# Fitting a helical minibinder to an SCP2 domain-containing protein

A phenylalanine on a loop near the target's amino terminus is the landmark of this site, with two binder helices gathered around its ring. The target is an SCP2 domain-containing protein from an Acidobacteriota bacterium, possibly just one domain of it, and the binder is a 94-residue minibinder. Every structure and outcome here is computed, and none has been confirmed by experiment.

Target sequence: MNPTAANVQGNADLAFPSFSKRAARRMIQRAFVLAGRDRNVRQHTRSARIATLWVLEDWEFDWTVILDRGRVSIERRPVKRPDLTLTWPSAAGFFRLIEAGGDAEAEIKREGDPAAWAKARPLLHAFCTCLRQVLADPVDENGVSLV

Starting binder sequence: MSREEEVRALGRRADELLAEYAASKLSFRETVARFRDRLRPIIRALFMREIYSGGDPAVEAEVEREFRRLKRRYYRFVRRLQRRARRLQRRARQ

In silico complex, binder last:
Amino acid sequence: MNPTAANVQGNADLAFPSFSKRAARRMIQRAFVLAGRDRNVRQHTRSARIATLWVLEDWEFDWTVILDRGRVSIERRPVKRPDLTLTWPSAAGFFRLIEAGGDAEAEIKREGDPAAWAKARPLLHAFCTCLRQVLADPVDENGVSLV
Amino acid sequence: MSREEEVRALGRRADELLAEYAASKLSFRETVARFRDRLRPIIRALFMREIYSGGDPAVEAEVEREFRRLKRRYYRFVRRLQRRARRLQRRARQ
Repeated sequence: MNPTAANVQGNADLAFPSFSKRAARRMIQRAFVLAGRDRNVRQHTRSARIATLWVLEDWEFDWTVILDRGRVSIERRPVKRPDLTLTWPSAAGFFRLIEAGGDAEAEIKREGDPAAWAKARPLLHAFCTCLRQVLADPVDENGVSLV
Repeated sequence: MSREEEVRALGRRADELLAEYAASKLSFRETVARFRDRLRPIIRALFMREIYSGGDPAVEAEVEREFRRLKRRYYRFVRRLQRRARRLQRRARQ
């Protein structure tokens, strides 16, 4: 890029803050990363080896989140047989609960192993907290805007 | 207040913010950075109004109109600031 003739619309530092489903997907993924660093989540998942599938149904978004001995990771491809599937039927309901500071458990459909749910539950709570923070300040690890 | 009116009110808040930064005496980069930071929650609120509409076509249309309008004004404003900064830099060298 020529530094003396930079294109305003092509420069991320100057770009209009565009919120979209794609940006929301990035913000949700960022929230999982942050939630995985939570001390309580790490303590409760120290003995876990479970694959979870998290679904935002009406937007057709999903994330495969692996809980492995205190580590949380996100896989590119859906796991074929997850130990637990957590589904929100509605994006509107999901974001309303997140913004209200509430617990998203009330509107979530849970399918799978009850023992896997017991291990994943702290991650859900940390995720909700982290997502509220990311929605307020949507940046990645390098401070680059996610919107 | 109707949901469409709430969308338009958010657009007006963005217009007021733009007017505030139009009078900025800060550098080009500082002005844009601060304006973007303060604009972001307003644009997020517009996005949330669209989400909460539950697919209401009138609300979706109003949000889309405001996004397009504000985006156009934003880039016009940023380009104007950039031209001013270049003129001031040139005069300072003379």

That landmark is target Phe16. The binder's second helix runs along the target's Leu14 to Ser20 stretch and on toward Trp59, Phe95 and Leu135. Its third helix meets Phe16 through binder Leu70, Lys71, Tyr74 and Tyr75. Each mutant is made from the running best, initially the starting design, and all mutations are in the binder.

## 1. Arg44→Asn

The Arg44→Asn mutant looks like a far worse binder than the running best in the prediction. Binder Arg44, on the second helix, lies against target Phe19 and Leu135 and hydrogen-bonds to the Leu135 backbone. With asparagine, no reliable binding arrangement emerges. Arginine offers a long, partly greasy stem with hydrogen-bond donors at its tip, and asparagine is probably too short to do either job here.

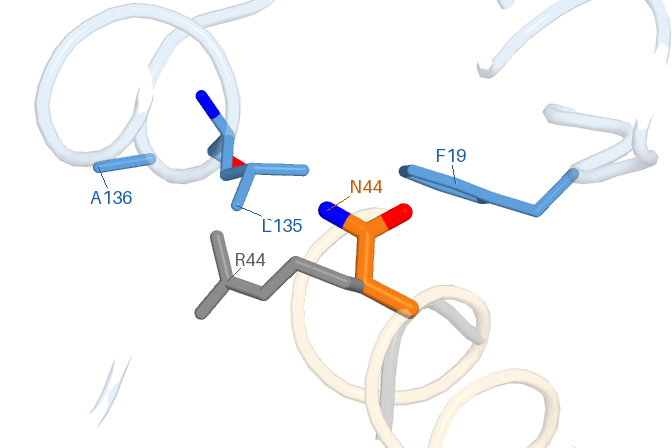
Arg44→Asn laid onto the earlier design's pose near target Phe19, Leu135 and Ala136, with the old side chain gray, the new one orange and target residues blue. Each close-up shows one of several predicted models, with close polar atoms joined by dashes; the text follows the consensus of the predictions, so the two can differ.

## 2. Leu39→Asn/Phe47→Tyr

In the Leu39→Asn/Phe47→Tyr mutant, the binder's predicted hold on the target is much weaker. Binder Leu39 rests on target Phe16 and Pro17, while binder Phe47, two turns along the same helix, meets target Phe19 and Ser20. The mutant cannot be placed with confidence. Both mutations bring polar groups into hydrophobic contacts, which may be costly, but this pair alone cannot apportion the blame.

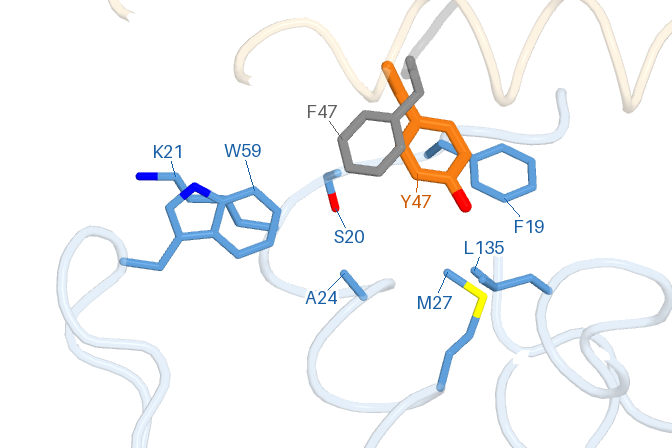
Phe47→Tyr laid onto the earlier design's pose, with target residues including Phe19, Ser20, Ala24 and Trp59.

## 3. Arg44→Ser/Gln82→Ala

Relative to the running best, Arg44→Ser/Gln82→Ala is predicted to weaken the association with the target. Serine only grazes target Phe19 and Leu135, and arginine's backbone hydrogen bond is gone. Position 82, on the third helix, is marginal either way, brushing target Val8 before and Pro3 after.

Binder Arg36 and Arg40 gain hydrogen bonds, but binder Arg40 and Ile43 both lose touch with target Phe19. The shortened side chain at 44 is the likelier cause, though the two mutations are not separated.

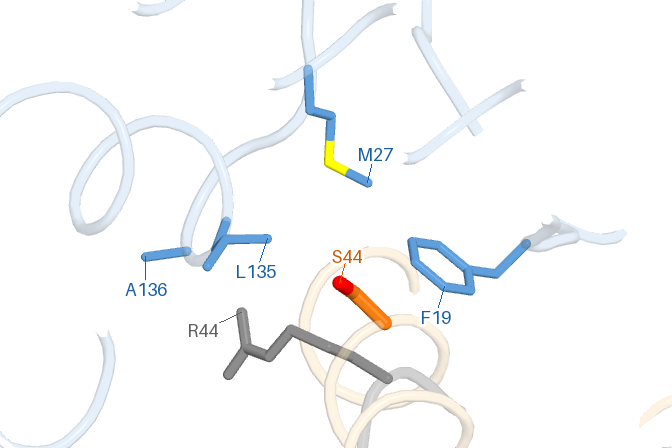
Arg44→Ser with target Phe19, Met27, Leu135 and Ala136.

## 4. Arg44→Phe

Arg44→Phe is flagged by the prediction as probably much looser than the running best. Arginine's contacts with target Phe19 and Leu135 give way to a complex with no dependable geometry. A phenyl ring is large and hydrophobic, but it is rigid and cannot donate a hydrogen bond to the Leu135 backbone. Bulk alone does not seem to satisfy this position.

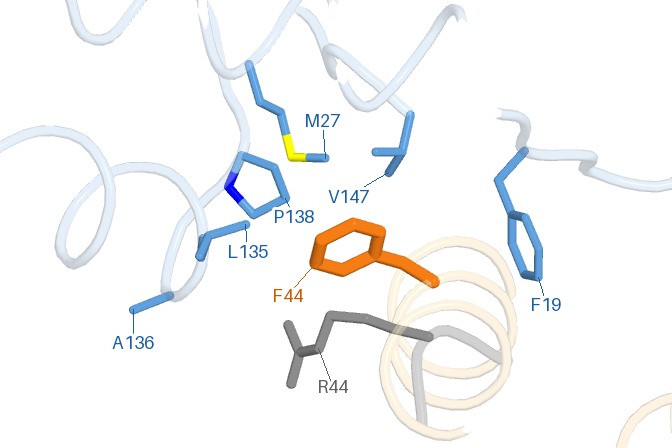
Arg44→Phe with target residues including Phe19, Leu135, Pro138 and Val147.

## 5. Phe47→Leu

Per the model, Phe47→Leu probably lowers affinity for the target sharply. The binder's ring had been lying against target Phe19 and Ser20, and with leucine the binder finds no convincing placement. Since leucine is also hydrophobic, the inference is that shape matters: a smaller, branched side chain may not replace a flat aromatic face.

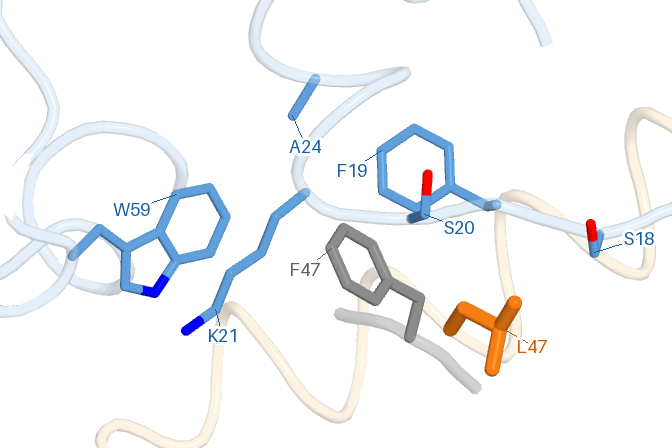
Phe47→Leu with target residues including Phe19, Ser20, Ala24 and Trp59.

## 6. Arg36→Gln

The Arg36→Gln mutant is predicted to be neither a better nor a worse binder than the running best. Binder Arg36, early in the second helix, touches target Asp13 and Leu14 and hydrogen-bonds to the backbone of Ala15. Glutamine gives up that packing but keeps the hydrogen bond and adds another to the Asp13 backbone. Positive charge therefore seems dispensable here, provided the side chain can still bond to the backbone. With no gain, Arg36 stays.

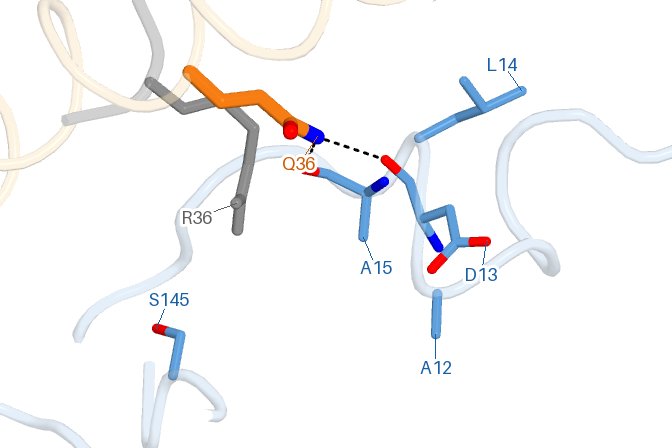
Arg36→Gln with target residues including Asp13, Leu14 and Ala15.

## 7. Arg44→Met/Met48→Phe

In the Arg44→Met/Met48→Phe mutant, the modelled hold on the target is weaker. Methionine at 44 keeps target Phe19 and Leu135 and also reaches Met27, Pro138 and Val147, but it cannot make the backbone hydrogen bond. One turn along, phenylalanine at 48 retains target Phe95 and Leu135 while losing Glu99. Binder Arg40 and Ile43 again slip off target Phe19.

Either mutation could be responsible. Still, every replacement at 44 has fared worse, consistent with a need for both arginine's reach and its polar tip.

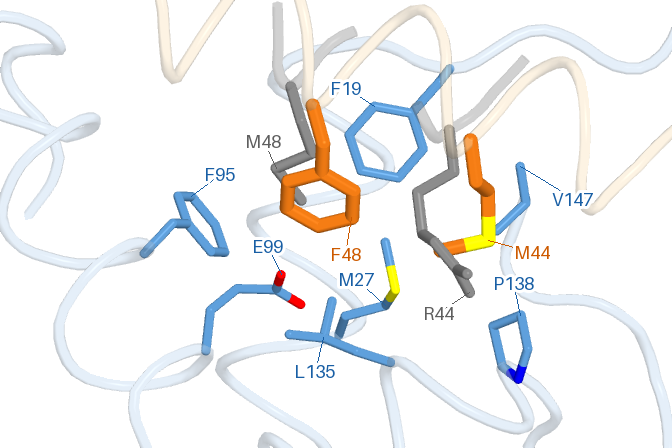
Arg44→Met/Met48→Phe with target residues including Phe19, Phe95, Glu99 and Leu135.

## 8. Phe47→Tyr

Relative to the running best, Phe47→Tyr is expected to weaken the association greatly. This isolates one mutation from mutant 2, and again no trustworthy complex replaces the one in which the ring meets target Phe19 and Ser20. The only addition is a hydroxyl, which may lack room or a hydrogen-bond partner. It suffices to account for the earlier result, leaving the effect of Leu39→Asn unknown.

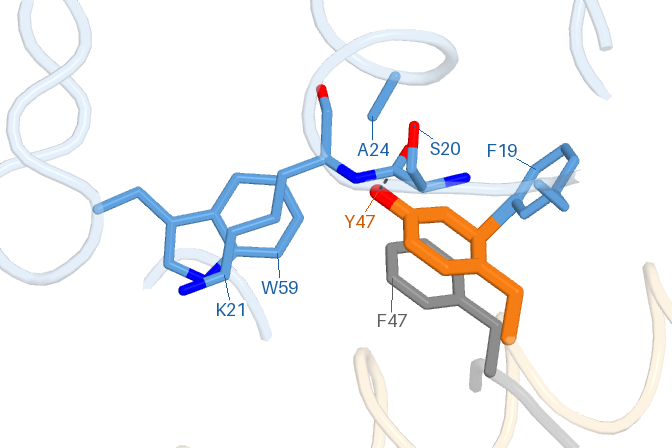
Phe47→Tyr with target Phe19, Ser20, Lys21, Ala24 and Trp59.

## 9. Ile43→Phe

Ile43→Phe comes out of the prediction as probably looser than the running best. Binder position 43 faces target Phe16, Pro17 and Phe19, and both side chains touch all of them. The differences lie nearby: binder Leu39 loses target Phe16 and Pro17, and binder Arg36 loses its packing against Leu14. New contacts, including binder Phe67 with target Phe16, do not compensate. The rigid ring may be pushing its neighbors away from the loop.

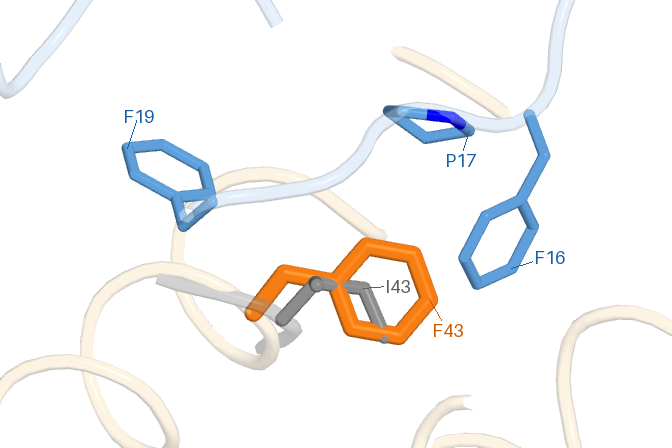
Ile43→Phe with target Phe16, Pro17 and Phe19.

## 10. Ile51→Pro

Per the model, Ile51→Pro probably lowers affinity by a wide margin. Binder Ile51, late in the second helix, sits in a hydrophobic patch formed by target Trp59, Ala92 and Phe95. The proline mutant has no well-defined bound position. Proline offers less reach and lacks the backbone NH that a helix needs, so lost packing and a distorted helix are both plausible causes.

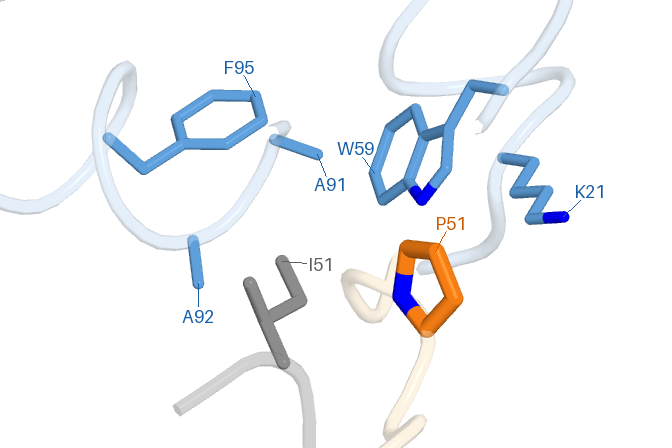
Ile51→Pro laid onto the earlier design's pose, with target residues including Trp59, Ala92 and Phe95.

## 11. Phe28→Met/Tyr52→Leu

The Phe28→Met/Tyr52→Leu mutant looks like a better binder than the running best in the prediction. The mutations lie at opposite ends of the second helix. Binder Phe28 touches target Leu14, whereas methionine makes no lasting target contact. At 52, tyrosine lies against target Phe95 and Arg96, and leucine against Ala92 and Arg96.

The compact leucine may fit this helical surface more comfortably, but neither mutation is tested alone, so the credit is shared. Both are carried into the new running best.

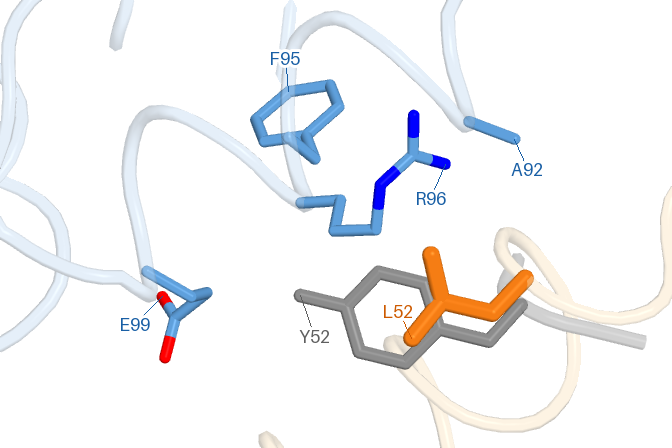
Tyr52→Leu with target Ala92, Phe95, Arg96 and Glu99.

## 12. Val32→Thr/Leu70→Ala

In the Val32→Thr/Leu70→Ala mutant, the binder's computed grip is weaker. Threonine at 32 still meets target Leu14, and alanine at 70 still meets target Phe16, but each offers less hydrophobic surface than its predecessor. On the third helix, binder Tyr74 and Tyr75 lose their packing against target Ala15, and Tyr75 also leaves Gln9. The fit may have loosened along this stretch, through either mutation or both.

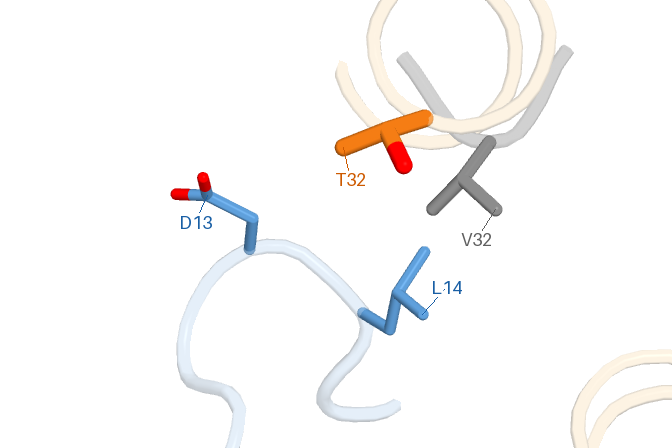
Val32→Thr with target Asp13 and Leu14.

## 13. Arg36→Met

Relative to the running best, Arg36→Met is predicted to weaken the association severely. Arginine touches target Leu14 and hydrogen-bonds to the Ala15 backbone, whereas methionine only rests against Pro17. Farther away, binder Arg44 loses the salt bridge it makes with target Glu99 in the running best, and binder Leu70 leaves target Phe16. Glutamine's tolerance in mutant 6 suggests that what methionine lacks is a hydrogen-bond donor.

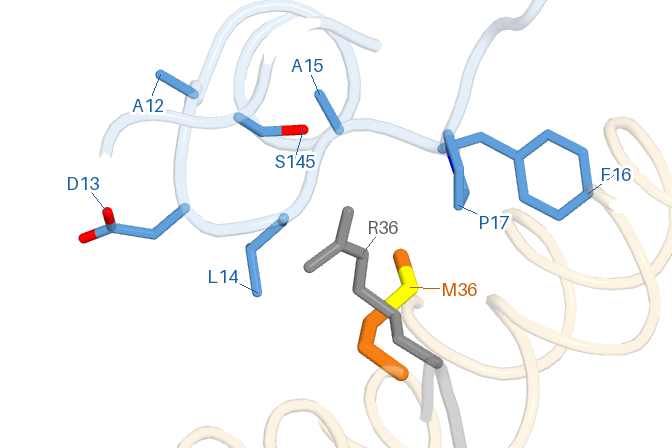
Arg36→Met with target residues including Leu14, Ala15 and Pro17.

## 14. Phe47→His/Gln82→Met

The prediction flags Phe47→His/Gln82→Met as probably far looser than the running best. Beforehand, binder Phe47 meets target Phe19 and Ser20, while binder Gln82 just skims target Thr4 and Val8. Afterward, the binder's placement is uncertain. Histidine's smaller, polar ring is the likelier culprit given the other results at 47, although a contribution from Met82 cannot be excluded.

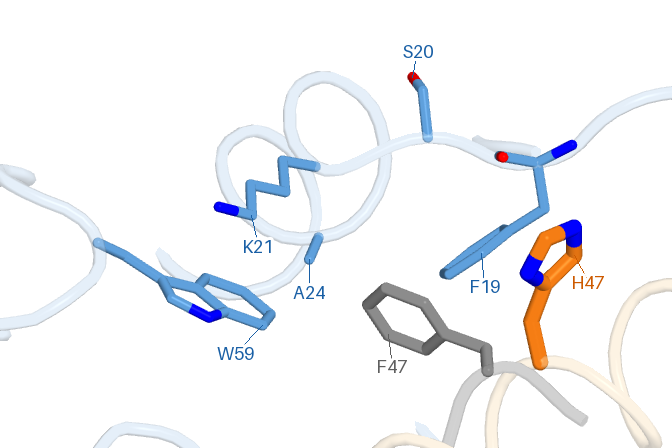
Phe47→His with target residues including Phe19, Ser20, Ala24 and Trp59.

## 15. Ile43→Met

Per the model, Ile43→Met probably boosts affinity for the target. Methionine keeps target Phe16 and Phe19 and lets go of Pro17, while binder Phe67 gains contact with target Phe16 and Ser18. An unbranched, flexible chain may settle between the target's rings better than isoleucine or phenylalanine. Phe67 also reaches Phe16 in some poorer mutants, so that contact alone does not explain the gain. Met43 is carried forward.

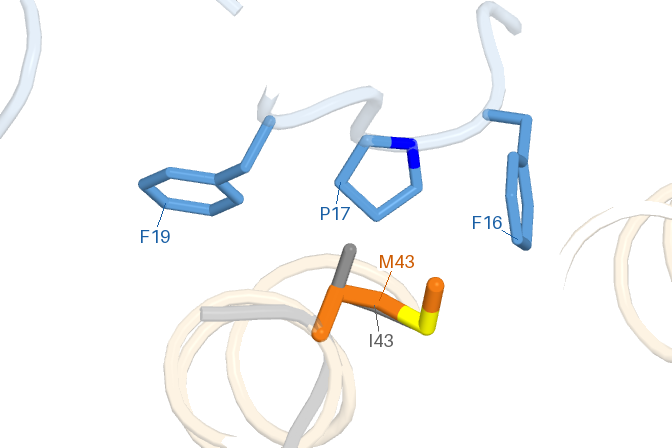
Ile43→Met with target Phe16, Pro17 and Phe19.

## What this target asks of a binder

The best design overall carries Phe28→Met/Ile43→Met/Tyr52→Leu. It is predicted to bind far better than the starting design, with a confidently modelled interface.

Final binder sequence: MSREEEVRALGRRADELLAEYAASKLSMRETVARFRDRLRPIMRALFMREILSGGDPAVEAEVEREFRRLKRRYYRFVRRLQRRARRLQRRARQ

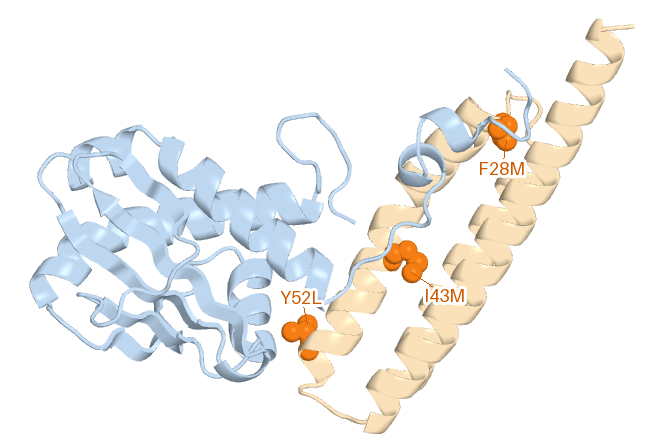
The final complex, with the target pale blue, the binder pale orange and side chains that differ from the start shown as orange spheres.

The predictions favor close hydrophobic packing around target Phe16 and Phe19, secured by hydrogen bonds to the target's backbone. Binder position 47 wants phenylalanine, which finally meets target Phe19, Ser20 and Ala24. Position 44 wants arginine, which combines packing, a bond to the target's Leu135 backbone and a salt bridge to Glu99. Position 36 needs a donor that reaches the target's Ala15 backbone, and either arginine or glutamine serves.

Flexible methionine is favored at binder position 43, and isoleucine at 51 covers target Trp59 and Phe95. Leu52 and Met28 are supported only as a pair, as is keeping Val32 and Leu70. Binder Tyr74 and Tyr75 bond to the backbone of target Leu14 and Phe16, though neither is tested by mutation.

The predictions argue against even conservative swaps at binder position 47, short or purely hydrophobic side chains at 44, a nonpolar one at 36, a rigid ring at 43 and proline at 51.